Student: How does a binder grip a helical surface where small side chains and a large tryptophan lie among acids and bases? That is the problem posed by this site on a fungal N-terminal domain-containing protein from Pyricularia oryzae.

The target is: MDPITISTAVITFAGAVVSIGKGIRKLKSLARTDADFCDLLNELEMLHVFAQQASHTVDGLGRSSDVLASSAQALERIRWDLCKTAAELDVLATDLALASSGRVDKQGQARIPKLKWQQNKKTVAELRVQCRRSRDNMALLLNMLQPSLLT

The starting minibinder, our first template, is: MIEALAKALKEALEKGDEQGALDVLARFSVKVISARWFFLLDLLSQFLRGEIDEDELEYYRKKLFKNDEYKEAVKEIVEMFKEYKRRKARQ

Folding the sequences together gives this model.
């Protein structure tokens, strides 16, 4: 894999991590009490932590093309999967924000009708599965790169 | 930025320069600020390489950009890629 392709993967990986952070903040502003939604948010926050660590590690190794070149296919697959999670989170957050348009609770927080929460339960369940996959991929990536960090 | 992306892709695809189109997609991937755009550009690269089909590309286009302000611009870009593949299949 050439250096330009590796550089693009590193940069878009970091972009996906930033996008996940933005999506989490947006969802927190929209959903305060739904248990399934709170579980999703907790899982996304854990993913975000792992993804930040992975992004920092990959960025620190980006000047050493030999290490990343040997892991390039795994990095690209893991980056793809993280970008998919970031995109699906962005769509969910956008759809819920539209559903809450003009509706606020006593505290001025966006309020989403219970029917809209029920309509999104499948999407939430699917995103939780995707989030778990992305989290496992971050752990795998960090494990693959750990010996290189010690040298 | 969307106009520049669409123009560069159109020029490459009209010349049959598949590697040139892939290079444009990679170049713009580092410029976009949205997860949906990162994922779309990756999907378009996969489509050019034959790794996904037209139905899968359309599924994600609709899913990701249904309520997006750039919905029509994205649709136009996706149609350029579909037309390119259809022309190539006739050769």
């Amino acid at each position: 894999m050439d250096p330009i392709t590796i550089s693009t993967a590193v940069i878009t990986f970091a972009g996906a991590v930033v996008s996940i952070g933005k999506g989490i903040r947006k969802l927190k502003s929209l959903a305060r009490t739904d248990a399934d939604f709170c579980d999703l948010l907790n899982e996304l926050e854990m993913l975000h932590v792992f993804a930040q660590q992975a992004s920092h590690t990959v960025d620190g190794l980006g000047r050493s093309s030999d290490v990343l070149a040997s892991s390039a296919q795994a990095l690209e697959r893991i980056r793809w999967d993280l970008c998919k999670t970031a995109a699906e989170l962005d769509v969910l957050a956008t759809d819920l924000a539209l559903a809450s348009s003009g509706r606020v609770d006593k505290q001025g927080q966006a309020r989403i009708p219970k029917l809209k929460w029920q309509q999104n339960k499948k999407t939430v369940a699917e995103l939780r599965v995707q989030c778990r996959r992305s989290r496992d991929n971050m752990a795998l990536l960090l494990n693959m790169l750990q010996p290189s960090l010690l040298t | 930025m969307i106009e520049a992306l669409a123009k560069a892709l159109k020029e490459a695809l009209e010349k049959g320069d598949e590697q040139g189109a892939l290079d444009v997609l990679a170049r713009f991937s580092v410029k976009v600020i949205s997860a949906r755009w990162f994922f779309l550009l990756d999907l378009l690269s996969q489509f050019l390489r034959g790794e996904i089909d037209e139905d899968e590309l359309e599924y994600y286009r609709k899913k990701l950009f249904k309520n997006d302000e750039y919905k029509e611009a994205v649709k136009e870009i996706v149609e350029m890629f579909k037309e390119y593949k259809r022309r190539k299949a006739r050769q």

Tutor: All the structures and binding effects we discuss are computed, not measured.

Student: Take Q to S at position 19, in binder helix 2, where Q has no steady target contact. Would that raise or lower binding?

Tutor: Neither; predicted binding is about unchanged, and the template stays. Serine finds no steady partner either, which may explain the tie, although binder F38 gains contact with target T12 and C83.

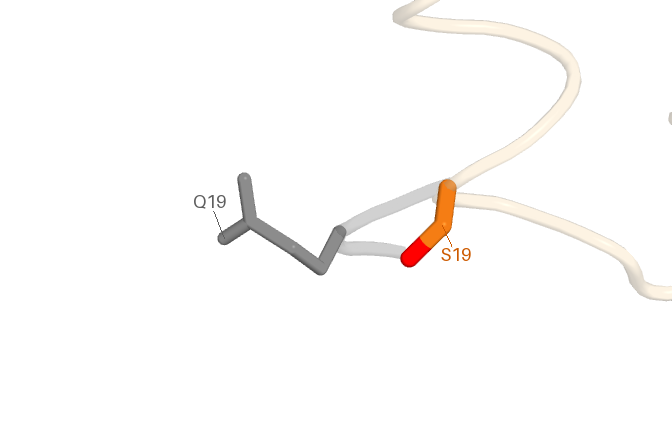
Q to S at position 19, with no target residue near enough to draw; close-ups show old side chains gray, new ones orange and target residues blue. Here and below, any dashes link polar atoms that lie close in one sampled model; the text counts only contacts that most of the models share.

Student: In helix 3, binder L43 rests against target W80. Is the variant with L to W at position 43 a poorer binder?

Tutor: Yes, it is predicted to be far poorer, with no reliable binding arrangement. A second bulky ring may not fit beside W80.

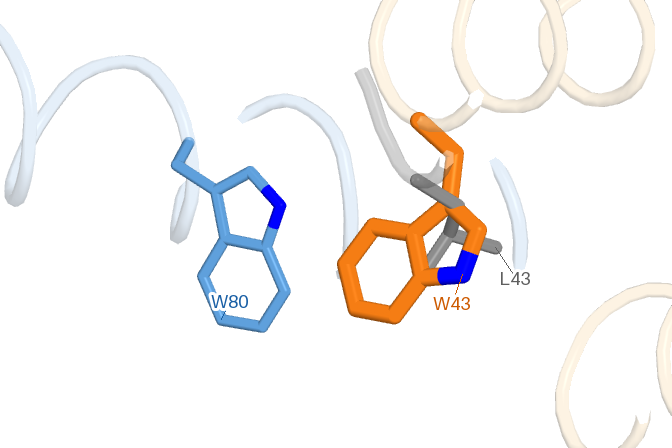
L to W at position 43, beside target W80.

Student: In helix 4, binder K63 forms a salt bridge with target E88, while L64 grazes target A87 and V91. Where does K to L at position 63, with L to I at position 64, stand?

Tutor: Far behind the template in predicted binding, with its placement uncertain. Leucine cannot keep the salt bridge, and isoleucine branches nearer the backbone; either mutation could be responsible.

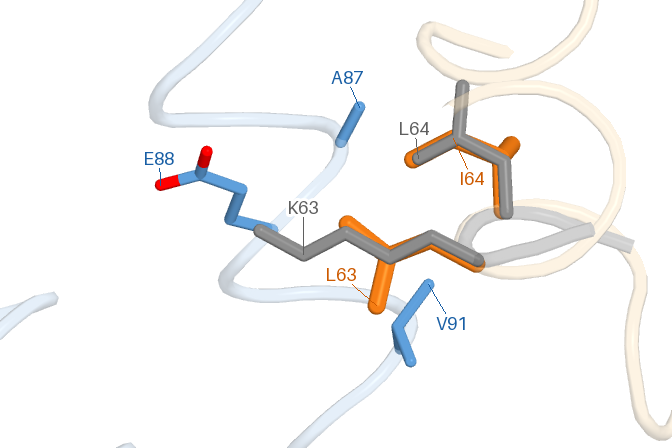
K to L at position 63 and L to I at position 64, with target A87, E88 and V91.

Student: Binder F39, in helix 3, nestles among target W80, C83, K84 and A87. I only want variants that improve binding. Does F to D at position 39 qualify?

Tutor: It doesn't; predicted binding falls sharply, and no convincing complex emerges. Aspartate probably leaves the ring's space unfilled and brings a charge that is costly to bury.

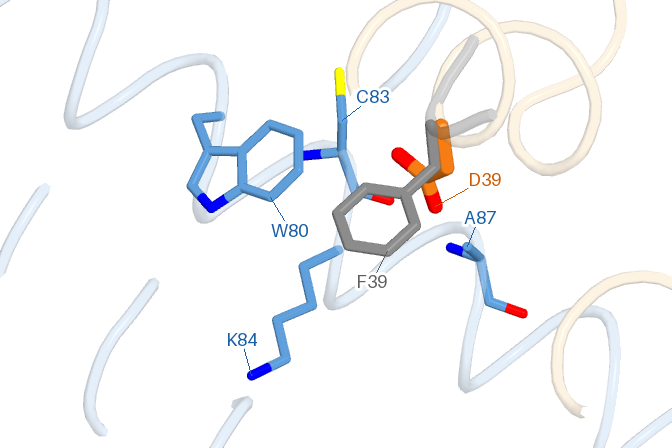
F to D at position 39, with target W80, C83, K84 and A87.

Student: Rate I to V at position 33 plus D to H at position 42 for affinity. The binder's loop residue I33 has no steady contact; its D42, in helix 3, pairs with target R79 and touches W80.

Tutor: Negative, by prediction, with no dependable geometry to inspect. Losing the salt bridge need not be the cause: histidine's bulk or the smaller loop residue could matter.

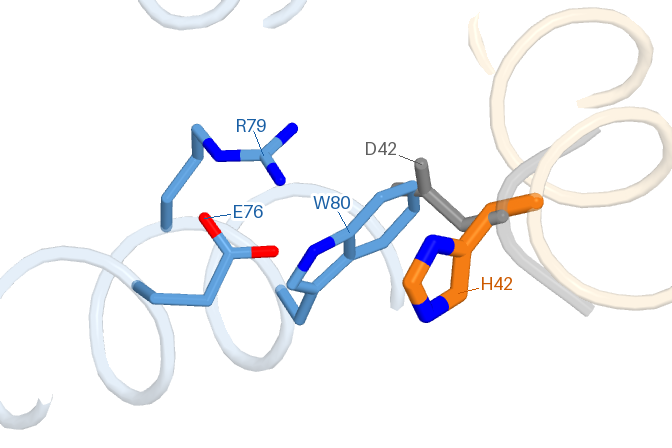
D to H at position 42, with target E76, R79 and W80.

Student: Binder S29, in helix 2, brushes target T8 and T12, and binder S34, in the loop, brushes target S19 and D90. Would S to A at position 29 with S to E at position 34 raise or lower binding?

Tutor: Lower it greatly, the prediction says, leaving the complex ill-defined. Glutamate may be repelled by target D90, though its effect cannot be separated from alanine's.

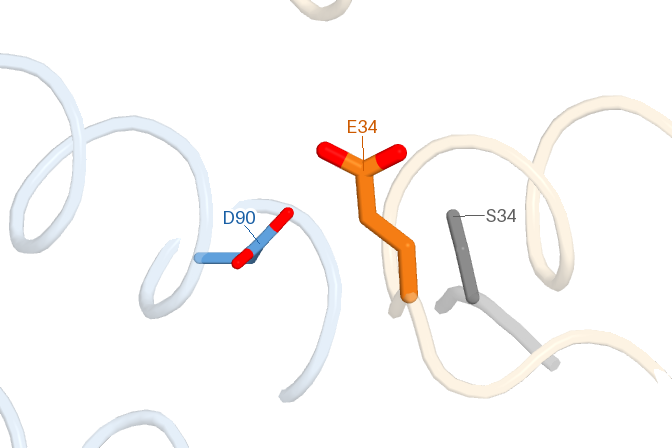
S to E at position 34, near target D90.

Student: Back to binder L43, against target W80. Does L to K at position 43 make a poorer binder?

Tutor: Yes, a poorer one is predicted, with no trustworthy placement. Since tryptophan also loses, this spot seems to prefer a medium-sized nonpolar side chain.

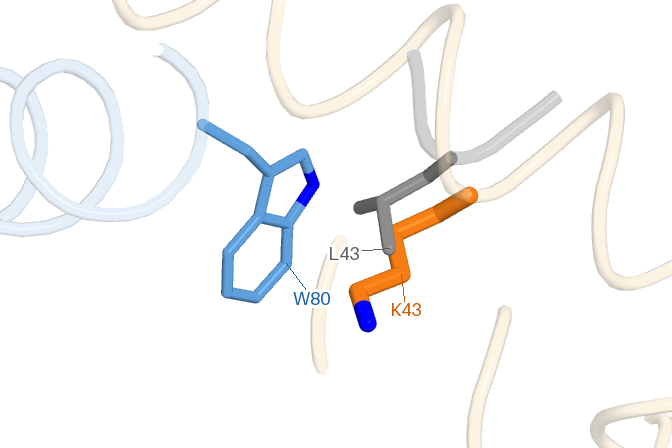
L to K at position 43, beside target W80.

Student: Where does D to V at position 42 stand, given that the aspartate pairs with target R79 and touches W80?

Tutor: Ahead in predicted binding, so it becomes the template. The binder shifts, and valine only skims W80. Binder A35 now touches target D90, and binder R36 gains backbone-mediated hydrogen bonds with it, while binder F38 leaves target G15. Better seating near D90 may outweigh the lost salt bridge.

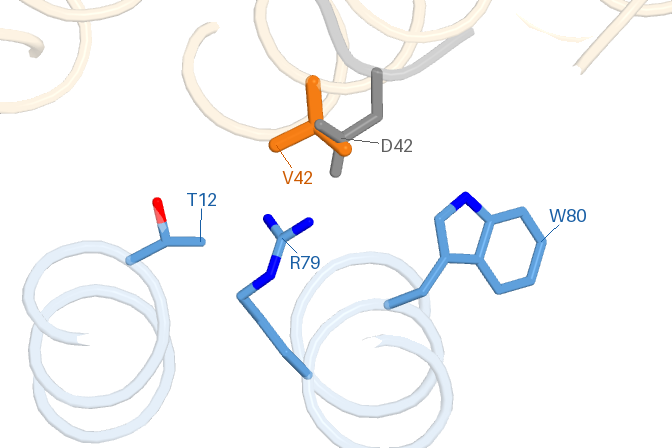
D to V at position 42, with target T12, R79 and W80.

Student: Does Q to S at position 19 with A to G at position 35 qualify as an improvement? Binder Q19 has no steady partner, and A35, in helix 3, lies against target A86 and D90.

Tutor: It qualifies; predicted binding rises greatly, and both mutations enter the template. The binder shifts again, and its G35 backbone hydrogen-bonds to target S19 and D90, its I33 backbone to target K22. Binder S19, F38 and L41 meet target I4, G15 and T8, respectively, though binder R36 loses its bond to the D90 backbone.

Removing a methyl group plausibly lets the backbone approach more closely. The serine's earlier tie points toward glycine, but that involves a different template, so both may contribute.

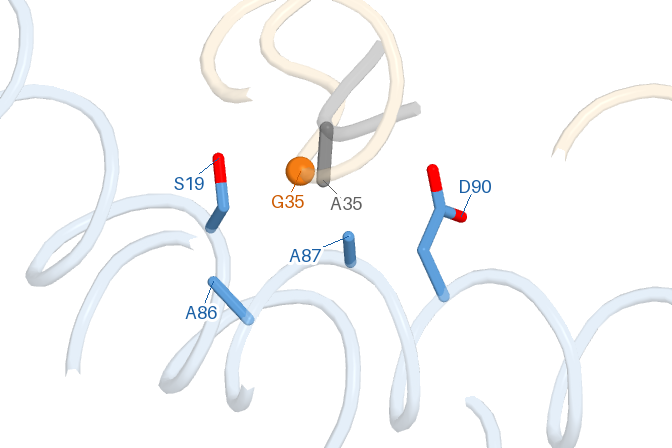
A to G at position 35, with target S19, A86, A87 and D90.

Student: Rate R to K at position 49 plus R to A at position 90. Binder R49, in helix 3, forms a salt bridge with target E76, near the like-charged R79; binder R90, in helix 5, has no steady contact.

Tutor: Strongly negative for predicted affinity. Neither new residue holds the target. Despite some gains elsewhere, the binder's backbone bonds to target S19 and K22 disappear. Lysine may lack the reach to hold E76, although an effect of position 90 on the fold remains possible.

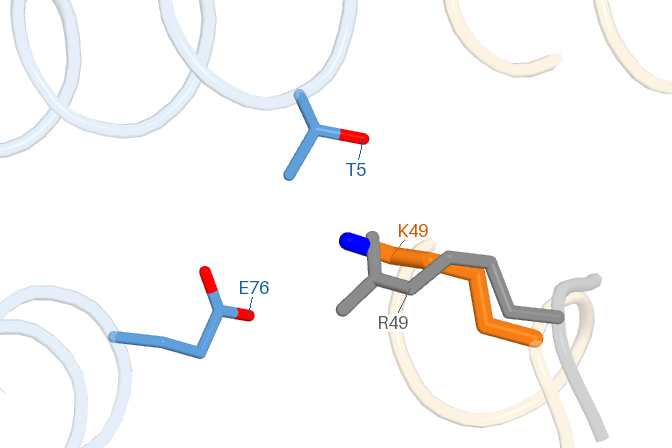
R to K at position 49, with target T5 and E76.

Student: Binder F38, in helix 3, covers target G15. Would F to I at position 38 raise or lower binding?

Tutor: Neither; expect about the same binding, so the template stays. Isoleucine touches target T12, G15 and C83, apparently standing in adequately for the ring.

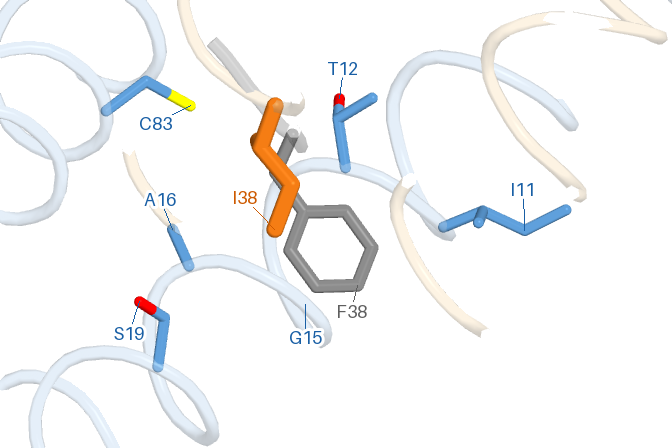
F to I at position 38, with target T12, G15 and C83.

Student: Now combine D to Y at position 23 with F to I at position 38. Binder D23, in helix 2, has no steady contact, and F38 covers target G15. Is this a poorer binder?

Tutor: No, it is predicted to be roughly equivalent, and neither mutation is kept. Tyrosine reaches target I4, and isoleucine meets G15, A16 and C83. Binder S19, V42 and Y60 lose target I4, T12 and W80, respectively, so gains and losses may cancel.

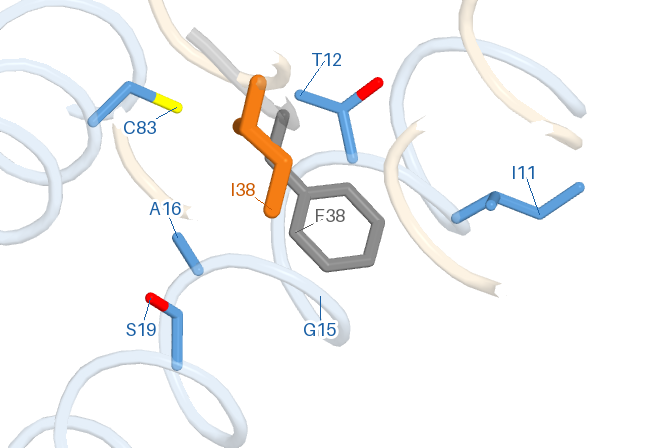
F to I at position 38, with target G15, A16 and C83.

Student: Where does F to V at position 39 stand? It replaces the ring lying among target W80, C83, K84 and A87.

Tutor: Far behind in predicted binding, with no credible docked arrangement. Both valine and aspartate fall short, suggesting that this spot needs size as well as nonpolar character.

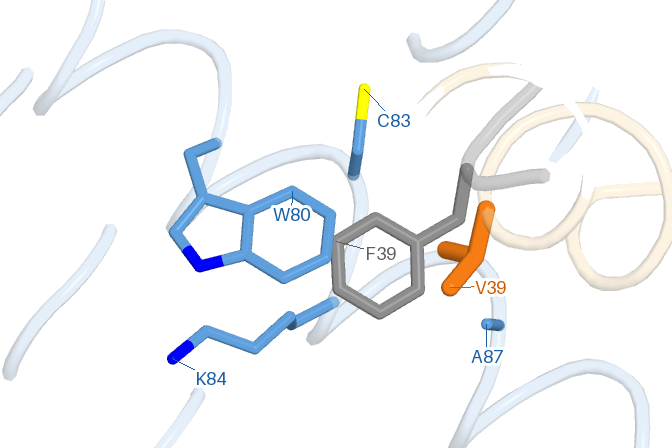
F to V at position 39, with target W80, C83, K84 and A87.

Student: Binder K31, in helix 2, has no lasting target contact. Does K to Q at position 31 earn a place?

Tutor: It doesn't; predicted binding is essentially flat. Glutamine makes no lasting contact either, which probably explains the indifference.

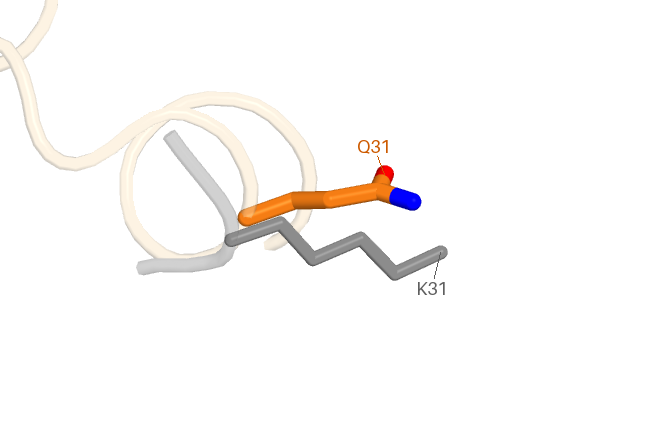
K to Q at position 31, with no target residue near enough to draw.

Student: Rate D to Y at position 23 with L to V at position 41. Binder D23 lacks a steady partner, while L41, in helix 3, leans on target T8 and T12.

Tutor: Positive for predicted affinity, and this becomes the template. Tyrosine lies across target I4, S7 and I11, while valine keeps T12. Binder V42 trades target T12 for R79, and binder L43 and Q46 settle against target W80, though Q46 loses its hydrogen bond there and binder S19 leaves target I4.

The smaller valine may let tyrosine seat more fully than it does in the isoleucine variant, but neither mutation is seen alone.

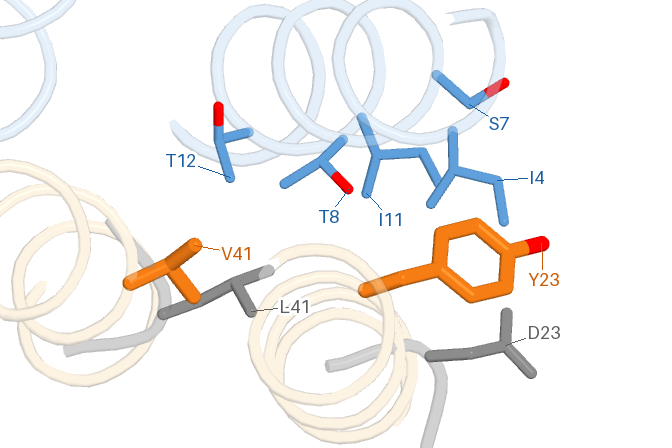
L to V at position 41 and D to Y at position 23, with target I4, S7, T8, I11 and T12.

Student: Binder F38 now touches target T12 and G15, and binder E51, in a loop, has no steady contact. Would F to T at position 38 with E to D at position 51 raise or lower binding?

Tutor: Neither; computed binding is about level, so the template stands. Threonine meets target T12 and A16, while aspartate sits near the like-charged target E76. Binder I33 gains packing against target V18 and K22, but the bond from binder G35 to target S19 is among the losses. These changes may offset one another.

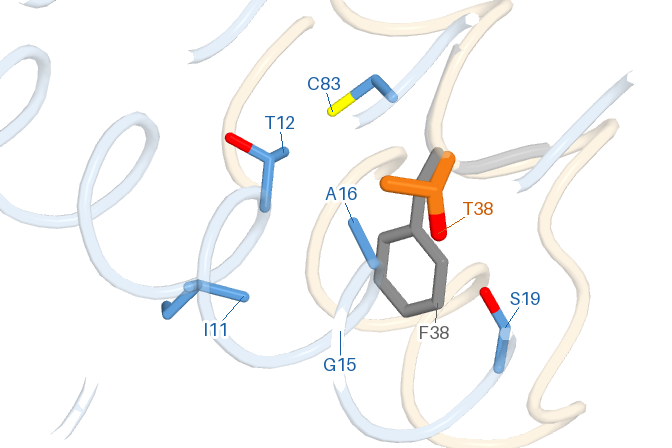
F to T at position 38, with target T12, G15 and A16.

Student: Which design is best overall, and what does this target want?

Tutor: The best carries Q to S at position 19, D to Y at position 23, A to G at position 35, L to V at position 41 and D to V at position 42. It is predicted to bind far better than the start, with a confidently modelled interface.

Its sequence is: MIEALAKALKEALEKGDESGALYVLARFSVKVISGRWFFLVVLLSQFLRGEIDEDELEYYRKKLFKNDEYKEAVKEIVEMFKEYKRRKARQ

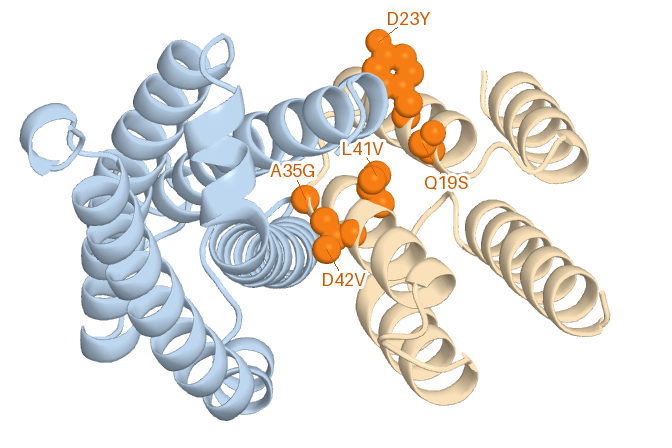
The whole final complex, with the target pale blue, the binder pale orange and side chains that differ from the start as orange spheres.

Tutor: The predictions favor an interface carried by binder helix 3: a large aromatic at 39, a medium nonpolar residue at 43 and a compact one at 42, all around target W80. They favor arginines at 36 and 49, pairing with target D90 and E76, and glycine at 35 for close backbone hydrogen bonding. Tyrosine at 23, together with valine at 41, extends the packing along the target's first helix.

Binder position 38 appears tolerant. The predictions argue against shrinking 39 or putting bulk or positive charge at 43. Less certainly, because those mutations come in pairs, they also discourage an acid at 34, histidine at 42, and replacing binder R49 or K63.